# Mutations in a minibinder against toxin ICK-18

The target was toxin ICK-18 from Trittame loki.

Target sequence: FGENEGSTIDHDQNNCKGPGSRCSNKNECCKPKDMETYTYYCGSRWDSSSGDFVRKCVICNRESSMC

Starting binder sequence: SYIAFFRLKSVLSKKILRRMLREMSKGKSFDERVDAFDSVLASLSKSDKNKVHSVMGSGEEINAALSMMSRALEQGKVKELRDTVLNN

A model of the two together, with the target as the first chain:
Amino acid sequence: FGENEGSTIDHDQNNCKGPGSRCSNKNECCKPKDMETYTYYCGSRWDSSSGDFVRKCVICNRESSMC
Amino acid sequence: SYIAFFRLKSVLSKKILRRMLREMSKGKSFDERVDAFDSVLASLSKSDKNKVHSVMGSGEEINAALSMMSRALEQGKVKELRDTVLNN
């Protein structure tokens, strides 16, 4: 998940990191526009360029089995 | 969600999984449990990290395993989850 960056993000946020951006905590990450449907966190993703897990901003649908 | 959890279980030792559950159960919030989960992942050997990547396919399956474990711990199902890990 992370493919809905533009349409999911609350555009009133400034200086936040979009989905897929590296982060240390969720406060760095842009919040989803619809917090009833989506949640967000700063969590591990495989990073093929480094060959390691790195923490990245994630937005996912609360009803998805992948969330 | 149990599918992603069992994939994780298939490649990590019982010791590592027990440690992961123990650290996550200390968390009082989803974010604290995410931090614990990620800390254990970061601590793995390169071999174990590659194994986890090989069975998780997409990054979304990591989310599913994390979310399932956090939800179970939030509901007080620590013993049930631990028994599943230890007893295959």

All structures and binding outcomes described here were predicted computationally, not measured.

## Asparagine 50 to tyrosine, histidine 53 to leucine, glycine 59 to tryptophan, alanine 64 to phenylalanine

In the starting binder, Asn50 grazed target Trp46, and His53 hydrogen-bonded to it. The binder's Gly59 backbone bonded to target Arg45, while Ala64 rested on target Met66. The variant was far inferior by the score and was discarded. No reliable complex emerged, so contacts could not explain the result.

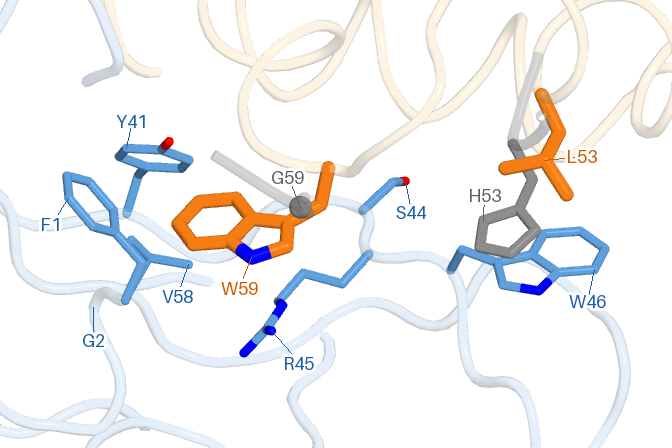
Glycine 59 to tryptophan and histidine 53 to leucine (old side chains gray, new orange), with target residues including Arg45 and Trp46 in blue. Here and below, any dashes link polar atoms that lie close in one sampled model; the text follows the consensus of the predictions, so the two can differ.

## Glycine 59 to tryptophan, asparagine 63 to leucine

Both original residues hydrogen-bonded to target Arg45, and Asn63 also bonded to target Tyr41. This variant was predicted to bind more weakly than the start, which remained the working design. Both replacements lay against Arg45 without bonding to it, suggesting that nonpolar contact was a poor substitute.

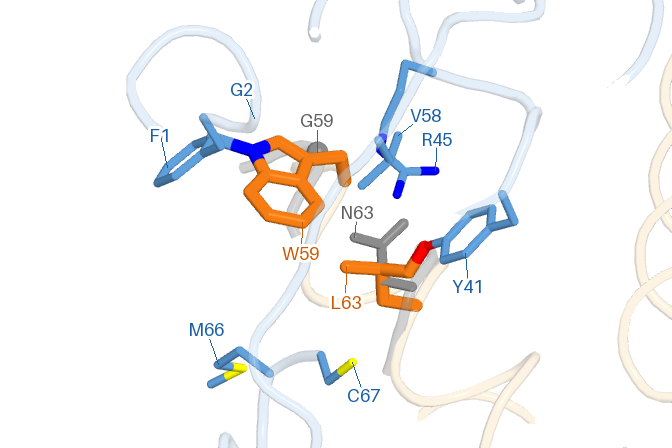
Asparagine 63 to leucine and glycine 59 to tryptophan, near target Phe1, Tyr41 and Arg45.

## Asparagine 63 to aspartate

Binder Asn63 offered a neutral amide to target Tyr41 and Arg45. Exchanging it for a carboxylate was predicted to be beneficial, and the variant became the working design. Asp63 kept the Tyr41 hydrogen bond and formed a salt bridge with Arg45. The gain probably came from adding complementary charge with almost no change in size.

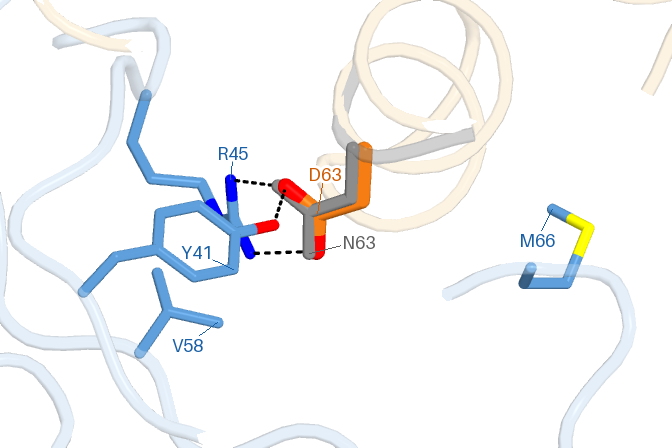
Asparagine 63 to aspartate, beside target Tyr41 and Arg45.

## Leucine 21 to phenylalanine, histidine 53 to alanine

Binder Leu21 had no lasting target contact, whereas His53 touched and hydrogen-bonded to target Trp46. Together the mutations were predicted to be neutral and were not kept. Ala53 still touched Trp46, suggesting that the hydrogen bond was dispensable.

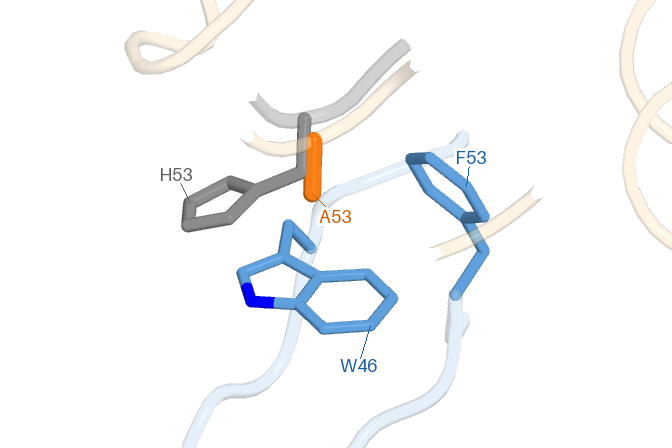
Histidine 53 to alanine, with target Trp46 and Phe53.

## Aspartate 63 to isoleucine

Binder Asp63 linked target Tyr41 and Arg45 through polar bonds. The predicted effect of isoleucine was negative, so aspartate stayed. Ile63 contacted both residues but made neither the hydrogen bond nor the salt bridge. Filling this site was apparently not enough, even with binder Glu60 now pairing with Arg45.

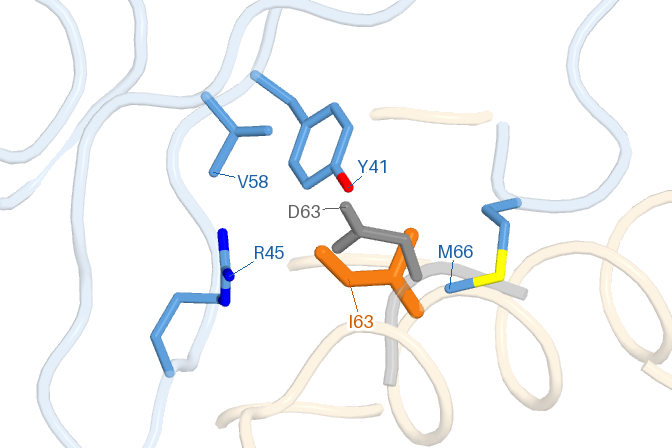
Aspartate 63 to isoleucine, beside target Tyr41 and Arg45.

## Glycine 59 to tryptophan

Binder Gly59 hydrogen-bonded to target Arg45 through its backbone. Tryptophan alone was predicted to be deleterious and was not adopted. It lay against Arg45, but the backbone bond disappeared, as did other binder contacts with target Tyr41, Met66 and Cys67. The bulky ring may have displaced the binder's fifth helix, where it sat.

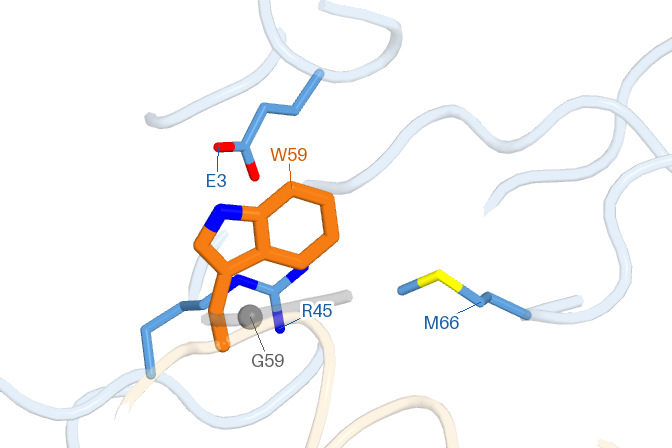
Glycine 59 to tryptophan, near target Glu3, Arg45 and Met66.

## Phenylalanine 30 to arginine, valine 52 to methionine

Binder Phe30 and Val52 rested on target Tyr41 and Phe53, respectively. Predicted binding was essentially unchanged, and the working design stood. Met52 preserved the Phe53 contact, while Arg30 traded Tyr41 for a hydrogen bond to the backbone of target Cys67, perhaps an even exchange.

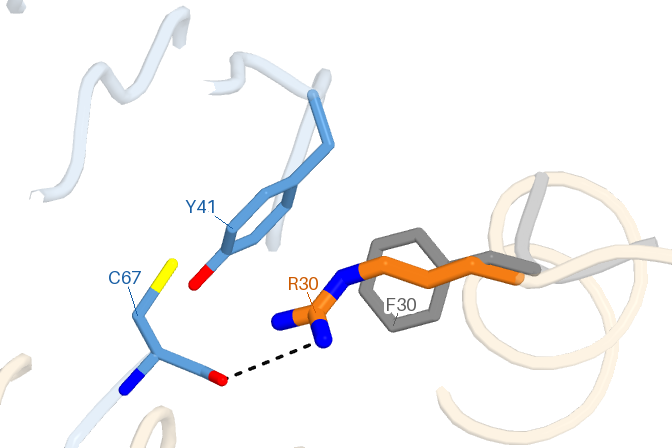
Phenylalanine 30 to arginine, with target Tyr41 and Cys67.

## Histidine 53 to tyrosine, aspartate 63 to glutamate

Binder His53 bonded to target Trp46, and Asp63 to target Tyr41 and Arg45. Enlarging both was predicted to be strongly deleterious, and neither mutation was kept. The binder could not be placed with confidence. Preserving the negative charge was evidently insufficient, although either mutation could have been responsible.

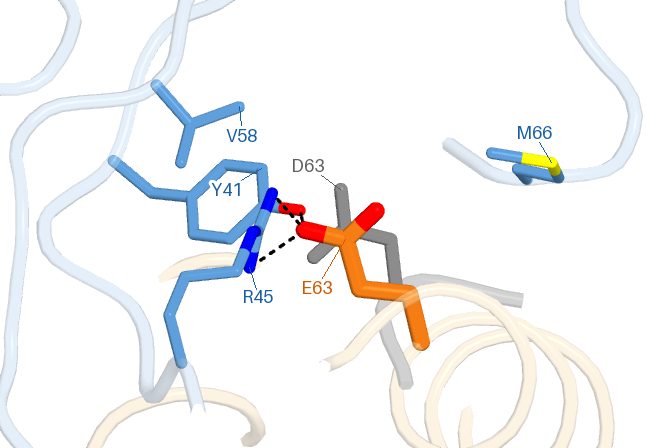
Aspartate 63 to glutamate, beside target Tyr41 and Arg45.

## Alanine 42 to lysine, asparagine 50 to glutamine

Ala42, on the binder's third helix, had no consistent target partner, and Asn50, on the fourth, only brushed target Trp46. The variant was predicted to bind much more tightly and became the working design. Binder Gln50 and Lys49 now lay against Trp46, and binder Leu41 met target Phe53. Lys42 merely skimmed the target strand from Asp52 to Arg55. Better coverage of the two aromatic rings may have helped, but neither mutation was tested alone.

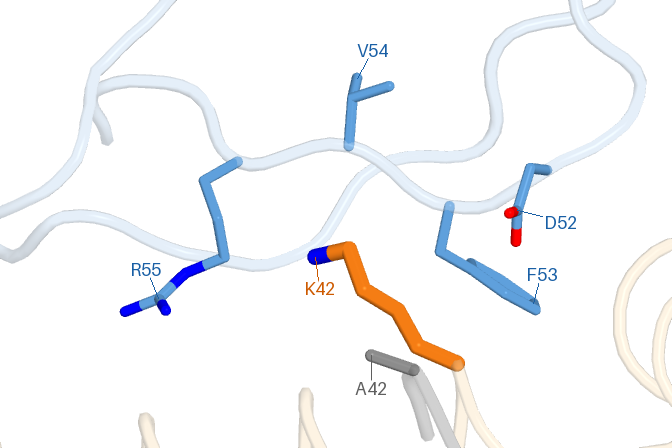
Alanine 42 to lysine, along target Asp52, Phe53, Val54 and Arg55.

## Aspartate 31 to methionine, valine 34 to histidine, histidine 53 to methionine, aspartate 63 to leucine

Binder Asp31 and Asp63 formed salt bridges with target Lys26 and Arg45, while Val34 and His53 touched target Tyr41 and Trp46, respectively. By the score, the variant was far inferior to the working design, and it was dropped. It yielded no dependable binding geometry, leaving the removal of both acids a plausible but unconfirmed cause.

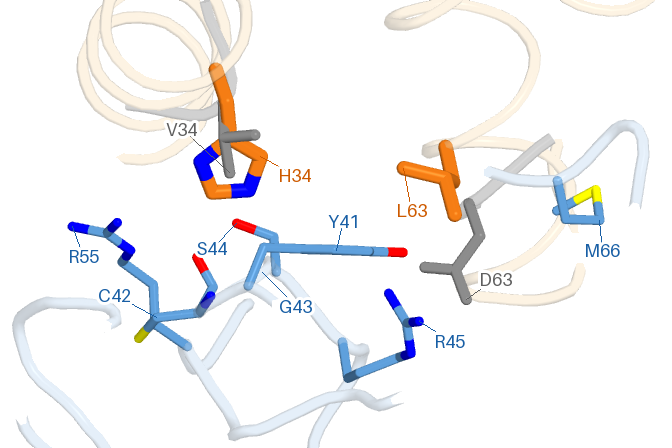
Aspartate 63 to leucine and valine 34 to histidine, near target Tyr41, Arg45 and Arg55.

## Aspartate 35 to tryptophan

Asp35, on the binder's third helix, formed a salt bridge with target Arg55. With tryptophan, the binder was predicted to bind much more weakly, so aspartate was retained. Trp35 leaned on Arg55, and the positive charge of binder Lys42 now sat close to that arginine. Lost attraction and added repulsion probably both contributed.

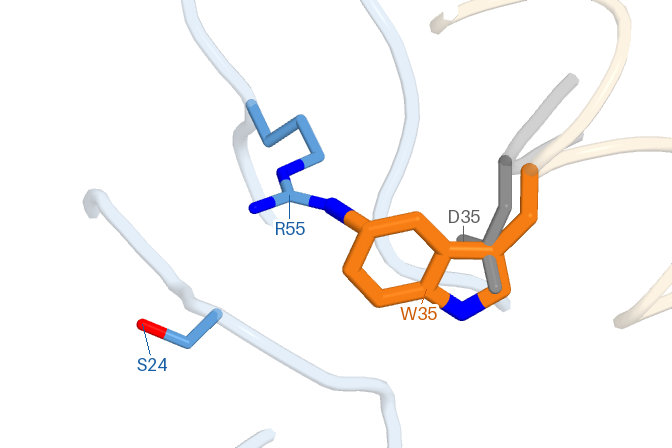
Aspartate 35 to tryptophan, with target Ser24 and Arg55.

## Phenylalanine 30 to tyrosine, lysine 42 to aspartate, aspartate 63 to methionine, arginine 71 to threonine

In the binder, Phe30 touched target Tyr41, Lys42 skimmed the strand around target Phe53, Asp63 engaged target Tyr41 and Arg45, and Arg71 bonded to target Cys67. The predicted effect was strongly negative, and the variant was set aside. Asp42 gained a salt bridge with target Arg55, but Met63 made only nonpolar contacts, Tyr30 scarcely reached the target and Thr71 lost steady contact. These losses apparently outweighed the new bridge.

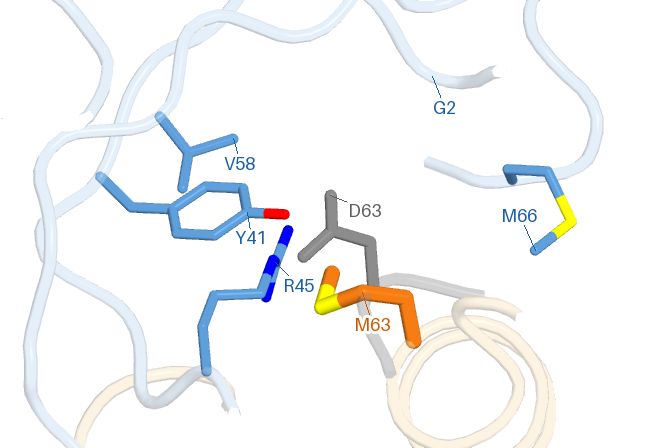
Aspartate 63 to methionine, beside target Tyr41 and Arg45.

## Histidine 53 to glycine, methionine 68 to glutamate, methionine 69 to phenylalanine, arginine 71 to lysine

Binder His53 rested on target Trp46, Arg71 bonded to the backbone of target Cys67, and neither methionine consistently met the target. The variant was slightly superior by the score and became the working design. Lys71 kept the bond, Gly53 hardly reached Trp46, and Glu68 and Phe69 found no stable partners. Binder Lys42 settled against target Phe53, and Ile62 against target Arg45. The small gain could not be traced to one mutation.

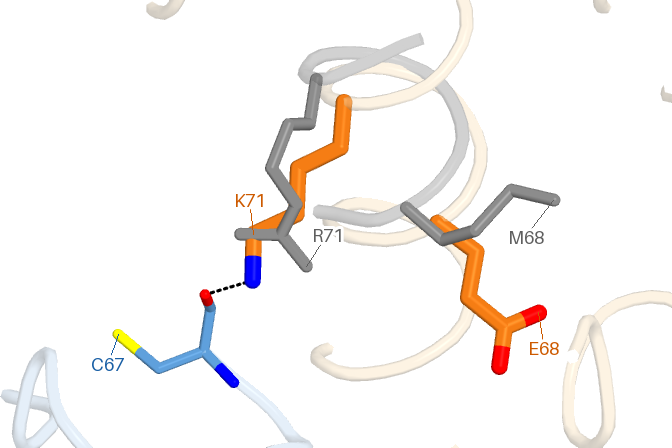
Arginine 71 to lysine and methionine 68 to glutamate, with target Cys67.

## Glycine 27 to alanine, glycine 53 to glutamine, aspartate 63 to asparagine, lysine 71 to arginine

Binder Gly27 occupied a loop without steady target contact, and Gly53 grazed target Trp46. Asp63 engaged target Tyr41 and Arg45, and Lys71 bonded to target Cys67. The combination was predicted to be deleterious and was not kept. Ala27 remained unengaged, Gln53 contacted Trp46 and Arg71 shifted to target Ser65. Asn63 bonded to the backbone of target Ser44 instead of aspartate's partners, so the missing salt bridge was a likely contributor.

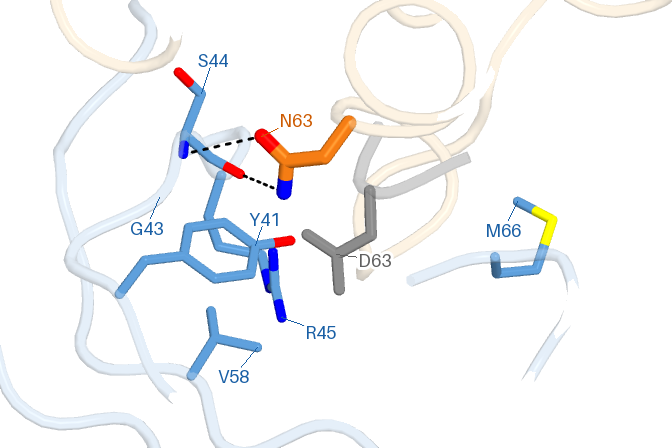
Aspartate 63 to asparagine, near target Tyr41, Ser44 and Arg45.

## Final design and target preferences

The best design carried alanine 42 to lysine, asparagine 50 to glutamine, histidine 53 to glycine, asparagine 63 to aspartate, methionine 68 to glutamate, methionine 69 to phenylalanine and arginine 71 to lysine. It was predicted to bind much more tightly than the start, with a confidently modelled interface.

Final binder sequence: SYIAFFRLKSVLSKKILRRMLREMSKGKSFDERVDAFDSVLKSLSKSDKQKVGSVMGSGEEIDAALSEFSKALEQGKVKELRDTVLNN

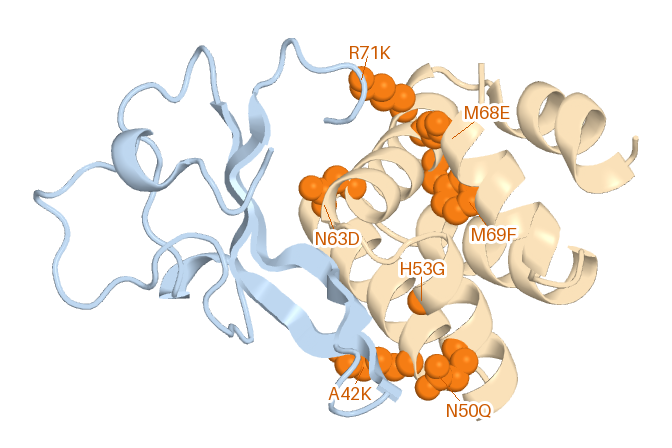
The final complex, with the target pale blue, the binder pale orange and side chains that differ from the start as orange spheres.

The predictions favored acidic binder residues opposite the target's basic ones: Asp63 facing Arg45, Asp35 and Asp38 facing Arg55, and Asp31 facing Lys26. Single mutations supported this directly at positions 35 and 63.

They also favored covering the target's aromatic rings with nonpolar or long side chains. Binder Phe30, Val34 and Leu66 lay on target Tyr41; binder Leu41, Lys42, Val52 and Ile62 on target Phe53; and binder Lys49 and Gln50 on target Trp46. Hydrogen-bond donors at binder positions 67 and 71 held the backbone of target Cys67.

The predictions disfavored hydrophobic replacements for binder Asp35 or Asp63, and tryptophan in place of Gly59. Small residues appeared tolerated at binder position 53, whereas larger replacements occurred only in inferior combinations and could not be judged alone.